Biochemist: The target is a DUF2147 domain-containing protein from Sphingobium sp., with this sequence: MRHLVLPLLMLASTPALAADQFDLACQGYKWTKLGGSGEAYNFRVRVDLAAKKWCDGECKAAQSIVSVADDKLVLLDEGTLNSRMEVAREATFDRKAGNYHYKFLQSRPADDYLEYQGKCTTEAFTPFPG

The starting design is an 88-residue minibinder: MVRVIIEEGDDGRIYVYLERDDRPRFRSRRERKRYYRRLFRELKRYSERLREVSEDRFDELLDDLLDDEEDVYHFMLLIIFKYFPYIR

The two are predicted to dock like this:
């Protein structure tokens, strides 16, 4: 009985096409105070490279990706260097290392800080809402 | 006065520590500006992204806020936070 033909056909018919849409399942650490102790933090990110869209967490709406490169995604980049700069926010994904990093600092009117990072594995894409 | 300490950790990462010294150390505004200009040059040694910021641009920004140590502190904190991945 040579019923392995179906598995071989399925292998031959499964090209590597889904690399443009994926979820990142991330395990890492979160910090809420500069110089403070981190706490374990697991999170999920949805990425659609073809549409250049992404979201994290509850994913109430997809956001535009700032730049896409072979080794790095810049998902969010807020704050320009000027004397009125009050906020710096950045979200990046290192595609070679599988590392996601989110940084947020607001120094005015009151200090607010959030940073998290994690090692991520690629999983099946979850469509954006709406 | 803001002090910055830059250390390489055992993991090979560059860590940046930011400290405040409340004691006045500067005799003039020119001396204070020279100190922060040197600090900026030192920071550029450790960040390729920061090297893209010209010294003239930094001088302009510094002139806007040099008279208030809280403004200088927040400015330096945001620079370090934006341009360095590891802060303590």

Structural biologist: Every structure and binding outcome here is predicted by computation rather than measured.

Biochemist: What does the binder mutation F75W do?

Structural biologist: F75, in helix 4, only grazes the target's L81 and N82. The predicted effect is positive, and this mutant becomes the parent, the design that further mutations build on. Tryptophan hydrogen-bonds to the backbone of target N82 and rests against S83. Its ring NH, a donor that phenylalanine lacks, probably helps it engage this loop.

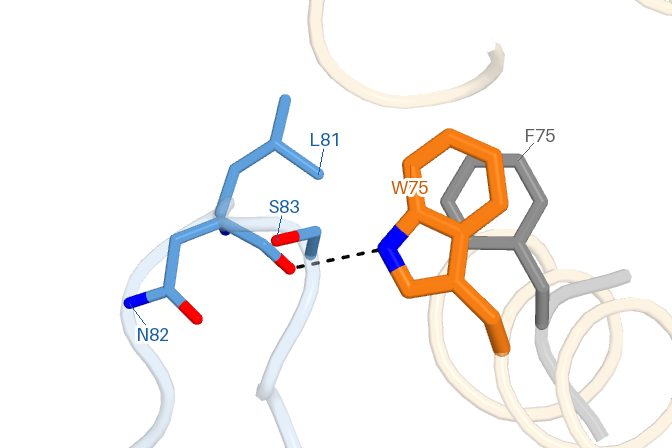
F75W beside target L81, N82 and S83, with the old side chain gray, the new one orange and target residues blue. Only one of the repeated predictions is pictured each time, with dashes for its possible hydrogen bonds; only those that persist from model to model count as bonds in the text.

Biochemist: What about K82R? That helix 4 lysine makes a salt bridge with target D77 and a hydrogen bond to the backbone of G79.

Structural biologist: Predicted affinity is about the same, so the parent stays. Arginine keeps both interactions and adds packing against target G79 and A88. Either long, positive side chain seems able to do the job.

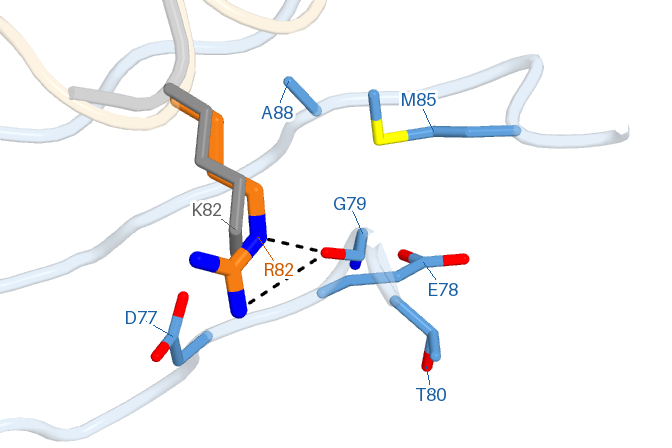
K82R with target D77, G79 and A88.

Biochemist: Next door, binder F81 lies against target K103, F104, L105 and Y113, with a backbone hydrogen bond to K103. How does F81K fare?

Structural biologist: Computed binding goes down sharply, and the mutant is dropped. No reliable bound arrangement emerges, so there are no new contacts to read. Presumably a flexible, charged lysine cannot replace an aromatic ring on this largely nonpolar patch of strands.

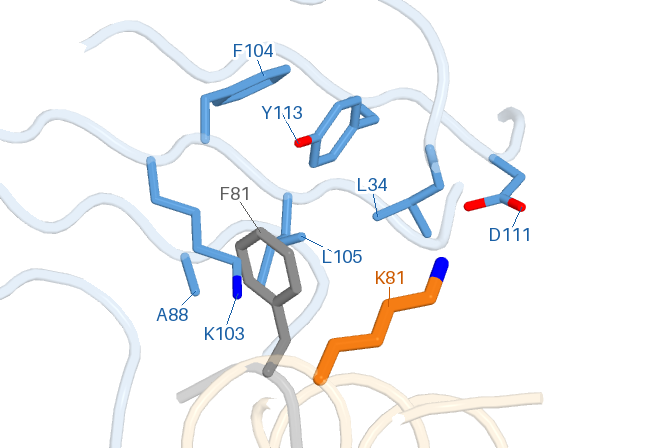
F81K with target K103, F104, L105 and Y113.

Biochemist: And Y83F, where the helix 4 tyrosine just brushes target L81?

Structural biologist: The predicted effect is neutral, and the parent keeps tyrosine. Phenylalanine settles against target L81, but neither that contact nor the missing hydroxyl appears to matter much.

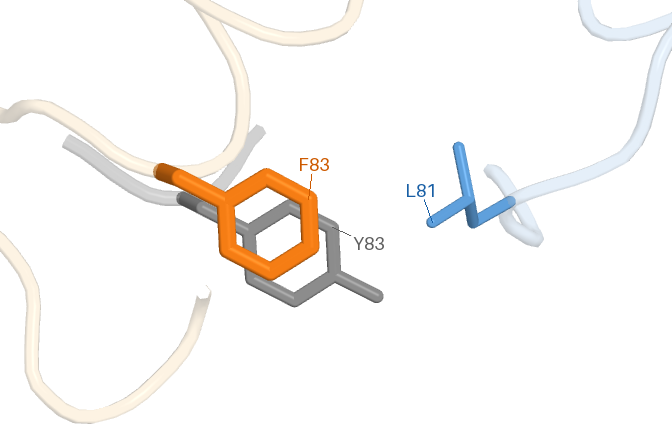
Y83F beside target L81.

Biochemist: Consider L61G/I87W. Binder L61, in helix 3, touches target L81, N82 and S83, while the loop residue I87 has no lasting contact in this parent.

Structural biologist: The pair is inferior by the score and is set aside. Glycine loses the leucine's contacts, while tryptophan reaches target L34. Removing a packing side chain and loosening a helix could explain the decline, though the two mutations' effects cannot be separated.

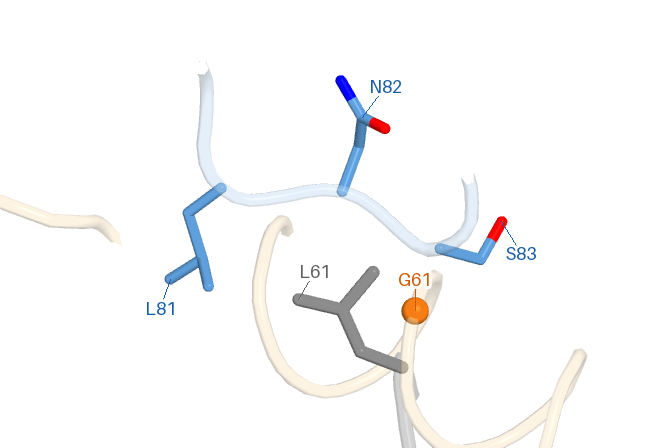
L61G with target L81, N82 and S83.

Biochemist: I79, in helix 4, also leans on target L81. What happens with I79L?

Structural biologist: Computed binding holds level, so isoleucine stays. Leucine only skims target L81 and M85, but binder W75 now meets L81, which may compensate.

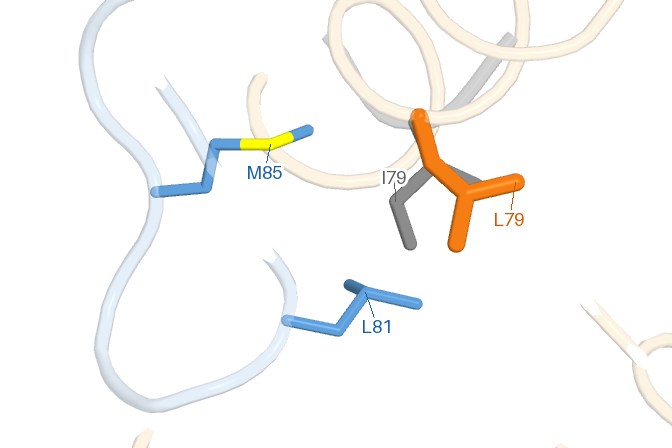
I79L near target L81 and M85.

Biochemist: How about L78F/F81W? In helix 4, L78 nestles among target M85, E86, V87, L105 and S107, and F81 covers the strand patch around target L105 and Y113.

Structural biologist: Predicted affinity is far lower, and neither mutation is kept. The binder cannot be placed on the target with confidence. Enlarging two nearby side chains may overcrowd the interface, though this mutant alone cannot apportion the blame.

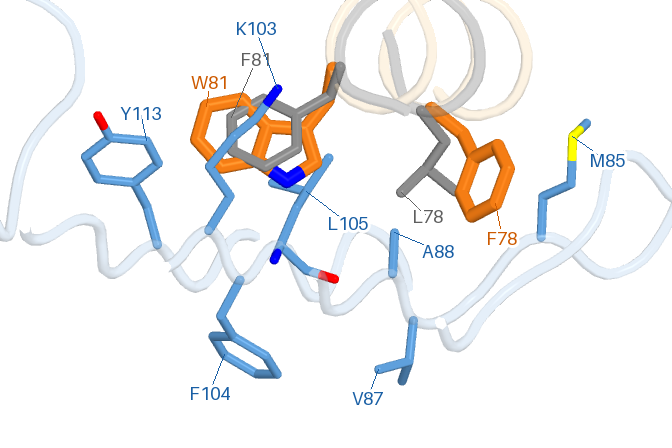
L78F/F81W with target M85, V87, K103, L105 and Y113.

Biochemist: What does K82T do to the lysine's hold on target D77 and G79?

Structural biologist: The predicted effect is strongly negative, so lysine remains. There is no dependable model of this complex, but threonine is short and uncharged, and presumably cannot reproduce either interaction. Since arginine is tolerated, reach and positive charge look like the requirements.

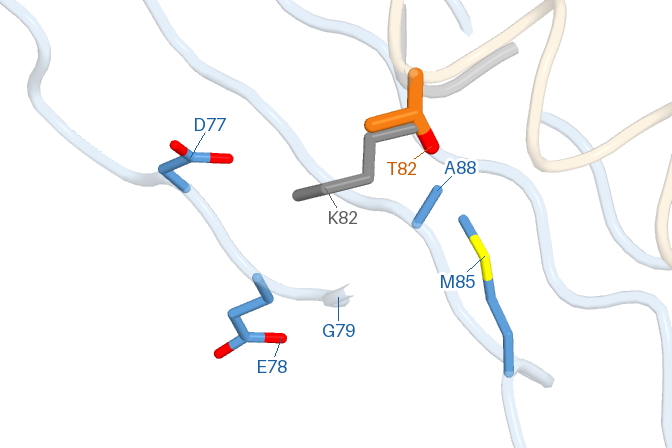
K82T with target D77, E78 and G79.

Biochemist: And L78F alone, replacing the leucine that lies between target M85 and L105?

Structural biologist: Computed binding goes down, and the parent stands. The ring contacts target G79, T80, L81, M85 and A88, giving up E86, V87, L105 and S107. Binder W75 also loses its hydrogen bond to target N82. The ring apparently fits the leucine's niche poorly and disturbs a neighbor.

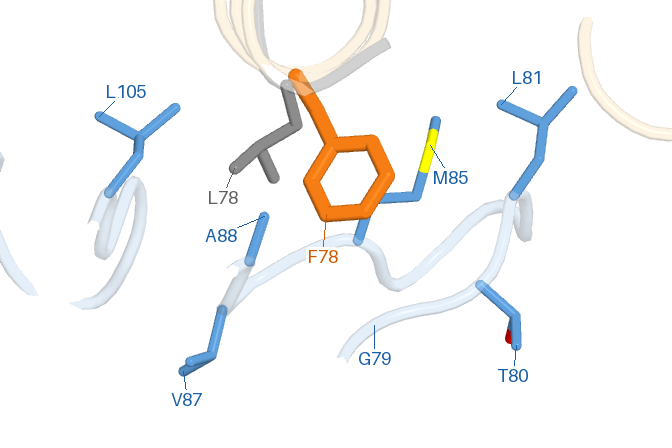
L78F among target G79, T80, L81, M85, A88 and L105.

Biochemist: What if that same leucine becomes tyrosine, L78Y?

Structural biologist: This mutant is inferior to the parent by the score, so leucine stays. Tyrosine hydrogen-bonds to the backbone of target T80, but it too shifts toward L81 and leaves L105 and S107. A new hydrogen bond seems not to repay the lost packing.

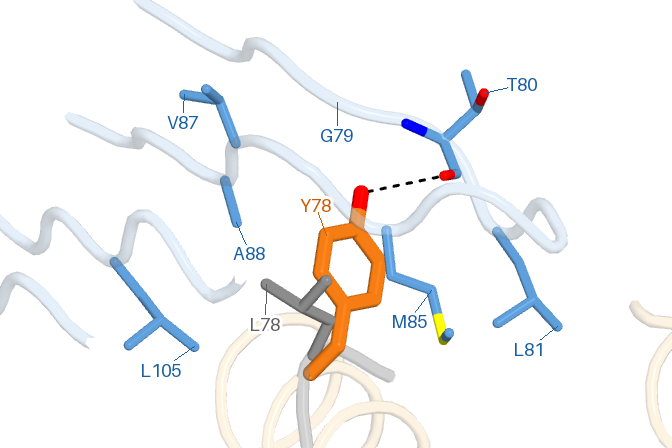
L78Y among target T80, L81, M85, V87 and L105.

Biochemist: Take L61F/L77R. Binder L61 lies along target L81, N82 and S83, and L77, in helix 4, touches target L105.

Structural biologist: Predicted affinity is higher, making this the new parent. F61 lies against target N82, S83 and R84, while R77 hydrogen-bonds to target S107 and forms a salt bridge with D111. Binder D71 also gains a salt bridge to target R84, although binder D64 and L65 let go of S83. Aromatic packing and charge pairing may both help, but neither mutation is tested alone.

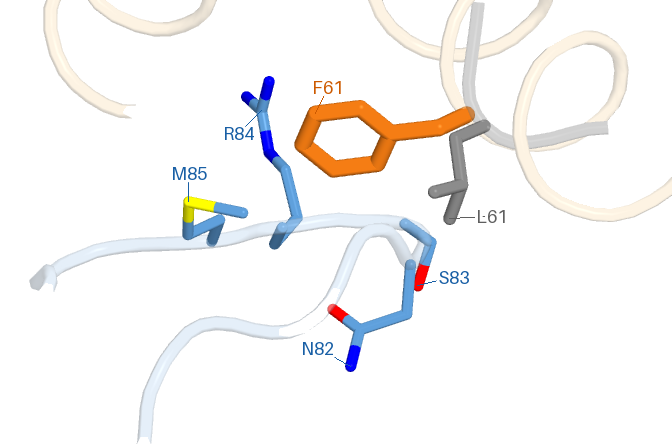
L61F near target N82, S83 and R84, with the old binder laid onto the new pose.

Biochemist: What about L78M/Y86F? Binder L78 still occupies its niche between target M85 and L105, and the loop residue Y86 rests on target L34.

Structural biologist: Computed binding goes down steeply, and the pair is discarded. Methionine touches the same residues as leucine, while F86 has no persistent contact. Binder R88 loses a hydrogen bond to target Q117, and binder F61 parts from target R84. These modest changes do not clearly explain so large a fall, and either mutation could be responsible.

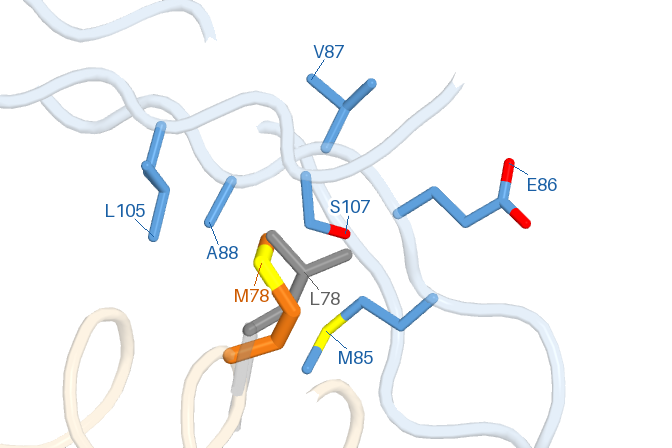
L78M among target M85, E86, V87, A88, L105 and S107.

Biochemist: How does D71R/F81Y turn out? D71, in helix 4, pairs with target R84 and R108, and F81 sits against target A88, K103, F104, L105 and Y113.

Structural biologist: It is far inferior by the score, leaving the parent in place. R71 hydrogen-bonds to the backbone of target S83, but forfeits both salt bridges and puts positive charge near target R108. Y81 gains a hydrogen bond to target E115 and contact with L34, while leaving A88 and F104. Charge repulsion is a plausible cause, though the altered ring packing may contribute.

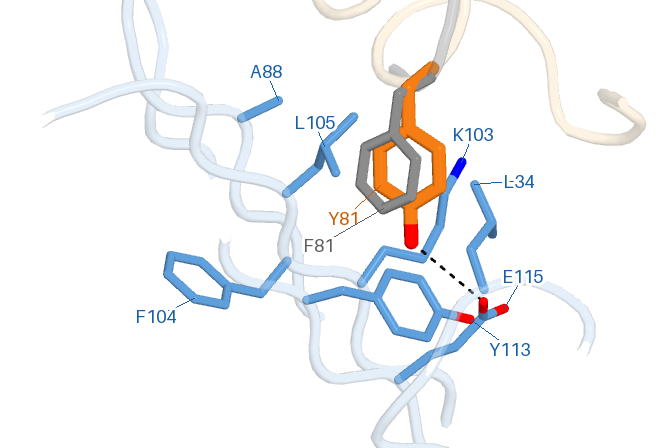
F81Y with target L34, A88, F104, Y113 and E115.

Biochemist: And Y86V, at the loop tyrosine that touches target L34?

Structural biologist: Computed binding goes up, and valine joins the parent. It sits against target E115 instead, and a compact side chain may let the binder's tail settle more easily. The hydrogen bond from binder R88 to target Q117 disappears here too, so losing that bond or the L34 contact is unlikely by itself to explain L78M/Y86F.

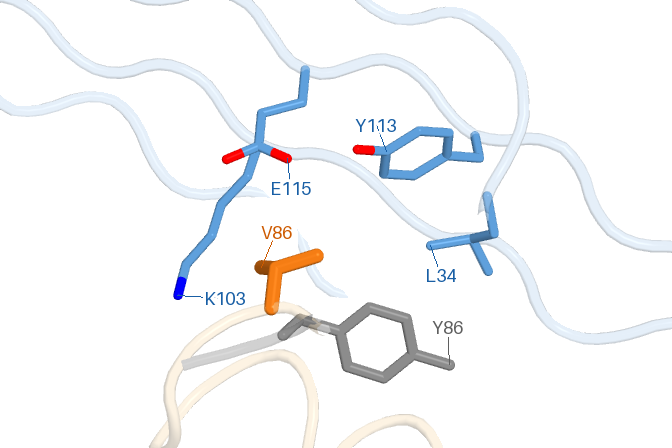
Y86V with target L34, K103, Y113 and E115.

Biochemist: I80, in helix 4, has no consistent contact with the target. What does I80V do?

Structural biologist: Predicted affinity is essentially unchanged, and the parent keeps isoleucine. Valine does not engage the target either, which probably explains why trimming a methyl group matters so little.

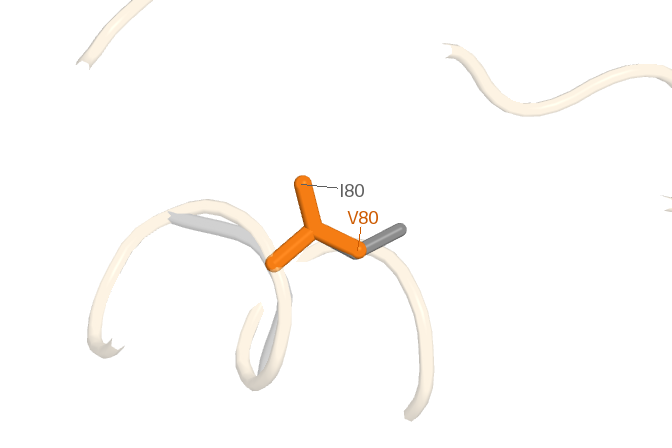
I80V, with no target residue close enough to be drawn.

Biochemist: What about S54D/D71E? Binder S54 is in a loop without a regular target partner, and D71 bridges target R84 and R108.

Structural biologist: The mutant ties with the parent by the score and is not adopted. D54 finds no partner, and E71 keeps both salt bridges. That suggests negative charge matters more than exact length at position 71.

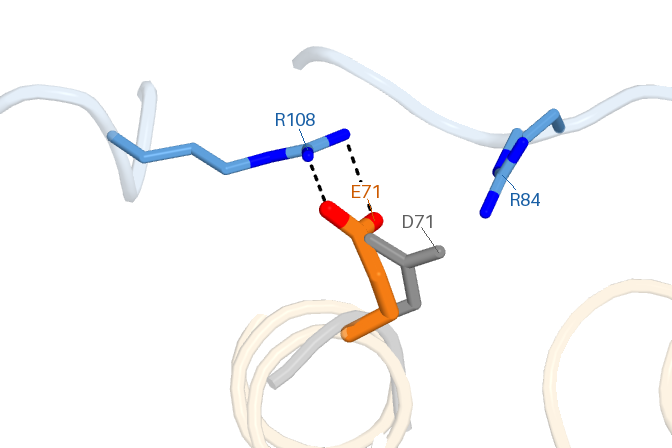
D71E with target R84 and R108.

Biochemist: Which design comes out best overall?

Structural biologist: The one carrying L61F/F75W/L77R/Y86V. Its predicted affinity is far higher than the starting design's, and its interface is modelled with confidence. Its sequence is: MVRVIIEEGDDGRIYVYLERDDRPRFRSRRERKRYYRRLFRELKRYSERLREVSEDRFDEFLDDLLDDEEDVYHWMRLIIFKYFPVIR

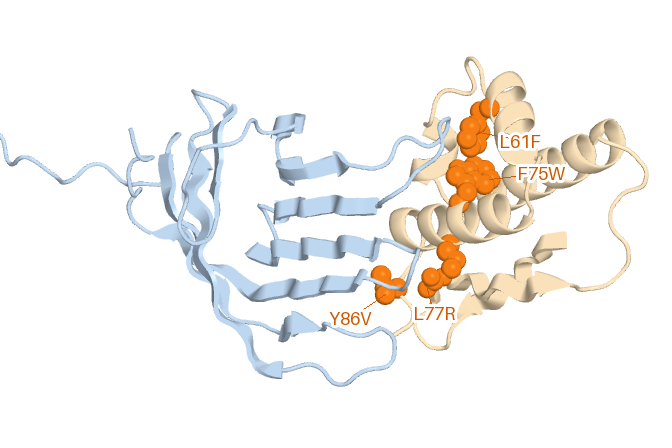
The whole final complex, with the target pale blue, the binder pale orange and side chains that differ from the start as orange spheres.

Biochemist: So what does this target want from a binder?

Structural biologist: The predictions favor an interface carried by helix 4, with a closely fitted nonpolar center. That means leucine at binder position 78, between the target's M85 loop and L105, and phenylalanine at 81, on the strands bearing target K103, F104 and Y113. Around them, they favor complementary charges: lysine or arginine at 82 for target D77, and aspartate or glutamate at 71 for target R84 and R108.

At the edges, they favor tryptophan at 75 against the target's L81 loop and a small valine at 86 by target E115. Phenylalanine at 61, along target N82 to R84, and arginine at 77, facing target D111, are supported as a pair. Conservative changes at binder positions 79, 80 and 83 make little computed difference.

The predictions argue against aromatic rings at 78, lysine at 81 and a short, neutral residue at 82. Glycine at 61, arginine at 71, methionine at 78, larger aromatics at 81, phenylalanine at 86 and tryptophan at 87 are suspect, although each appears only in a double mutant. Overall, they favor preserving the central fit and its charge pairs over trading them for an extra hydrogen bond.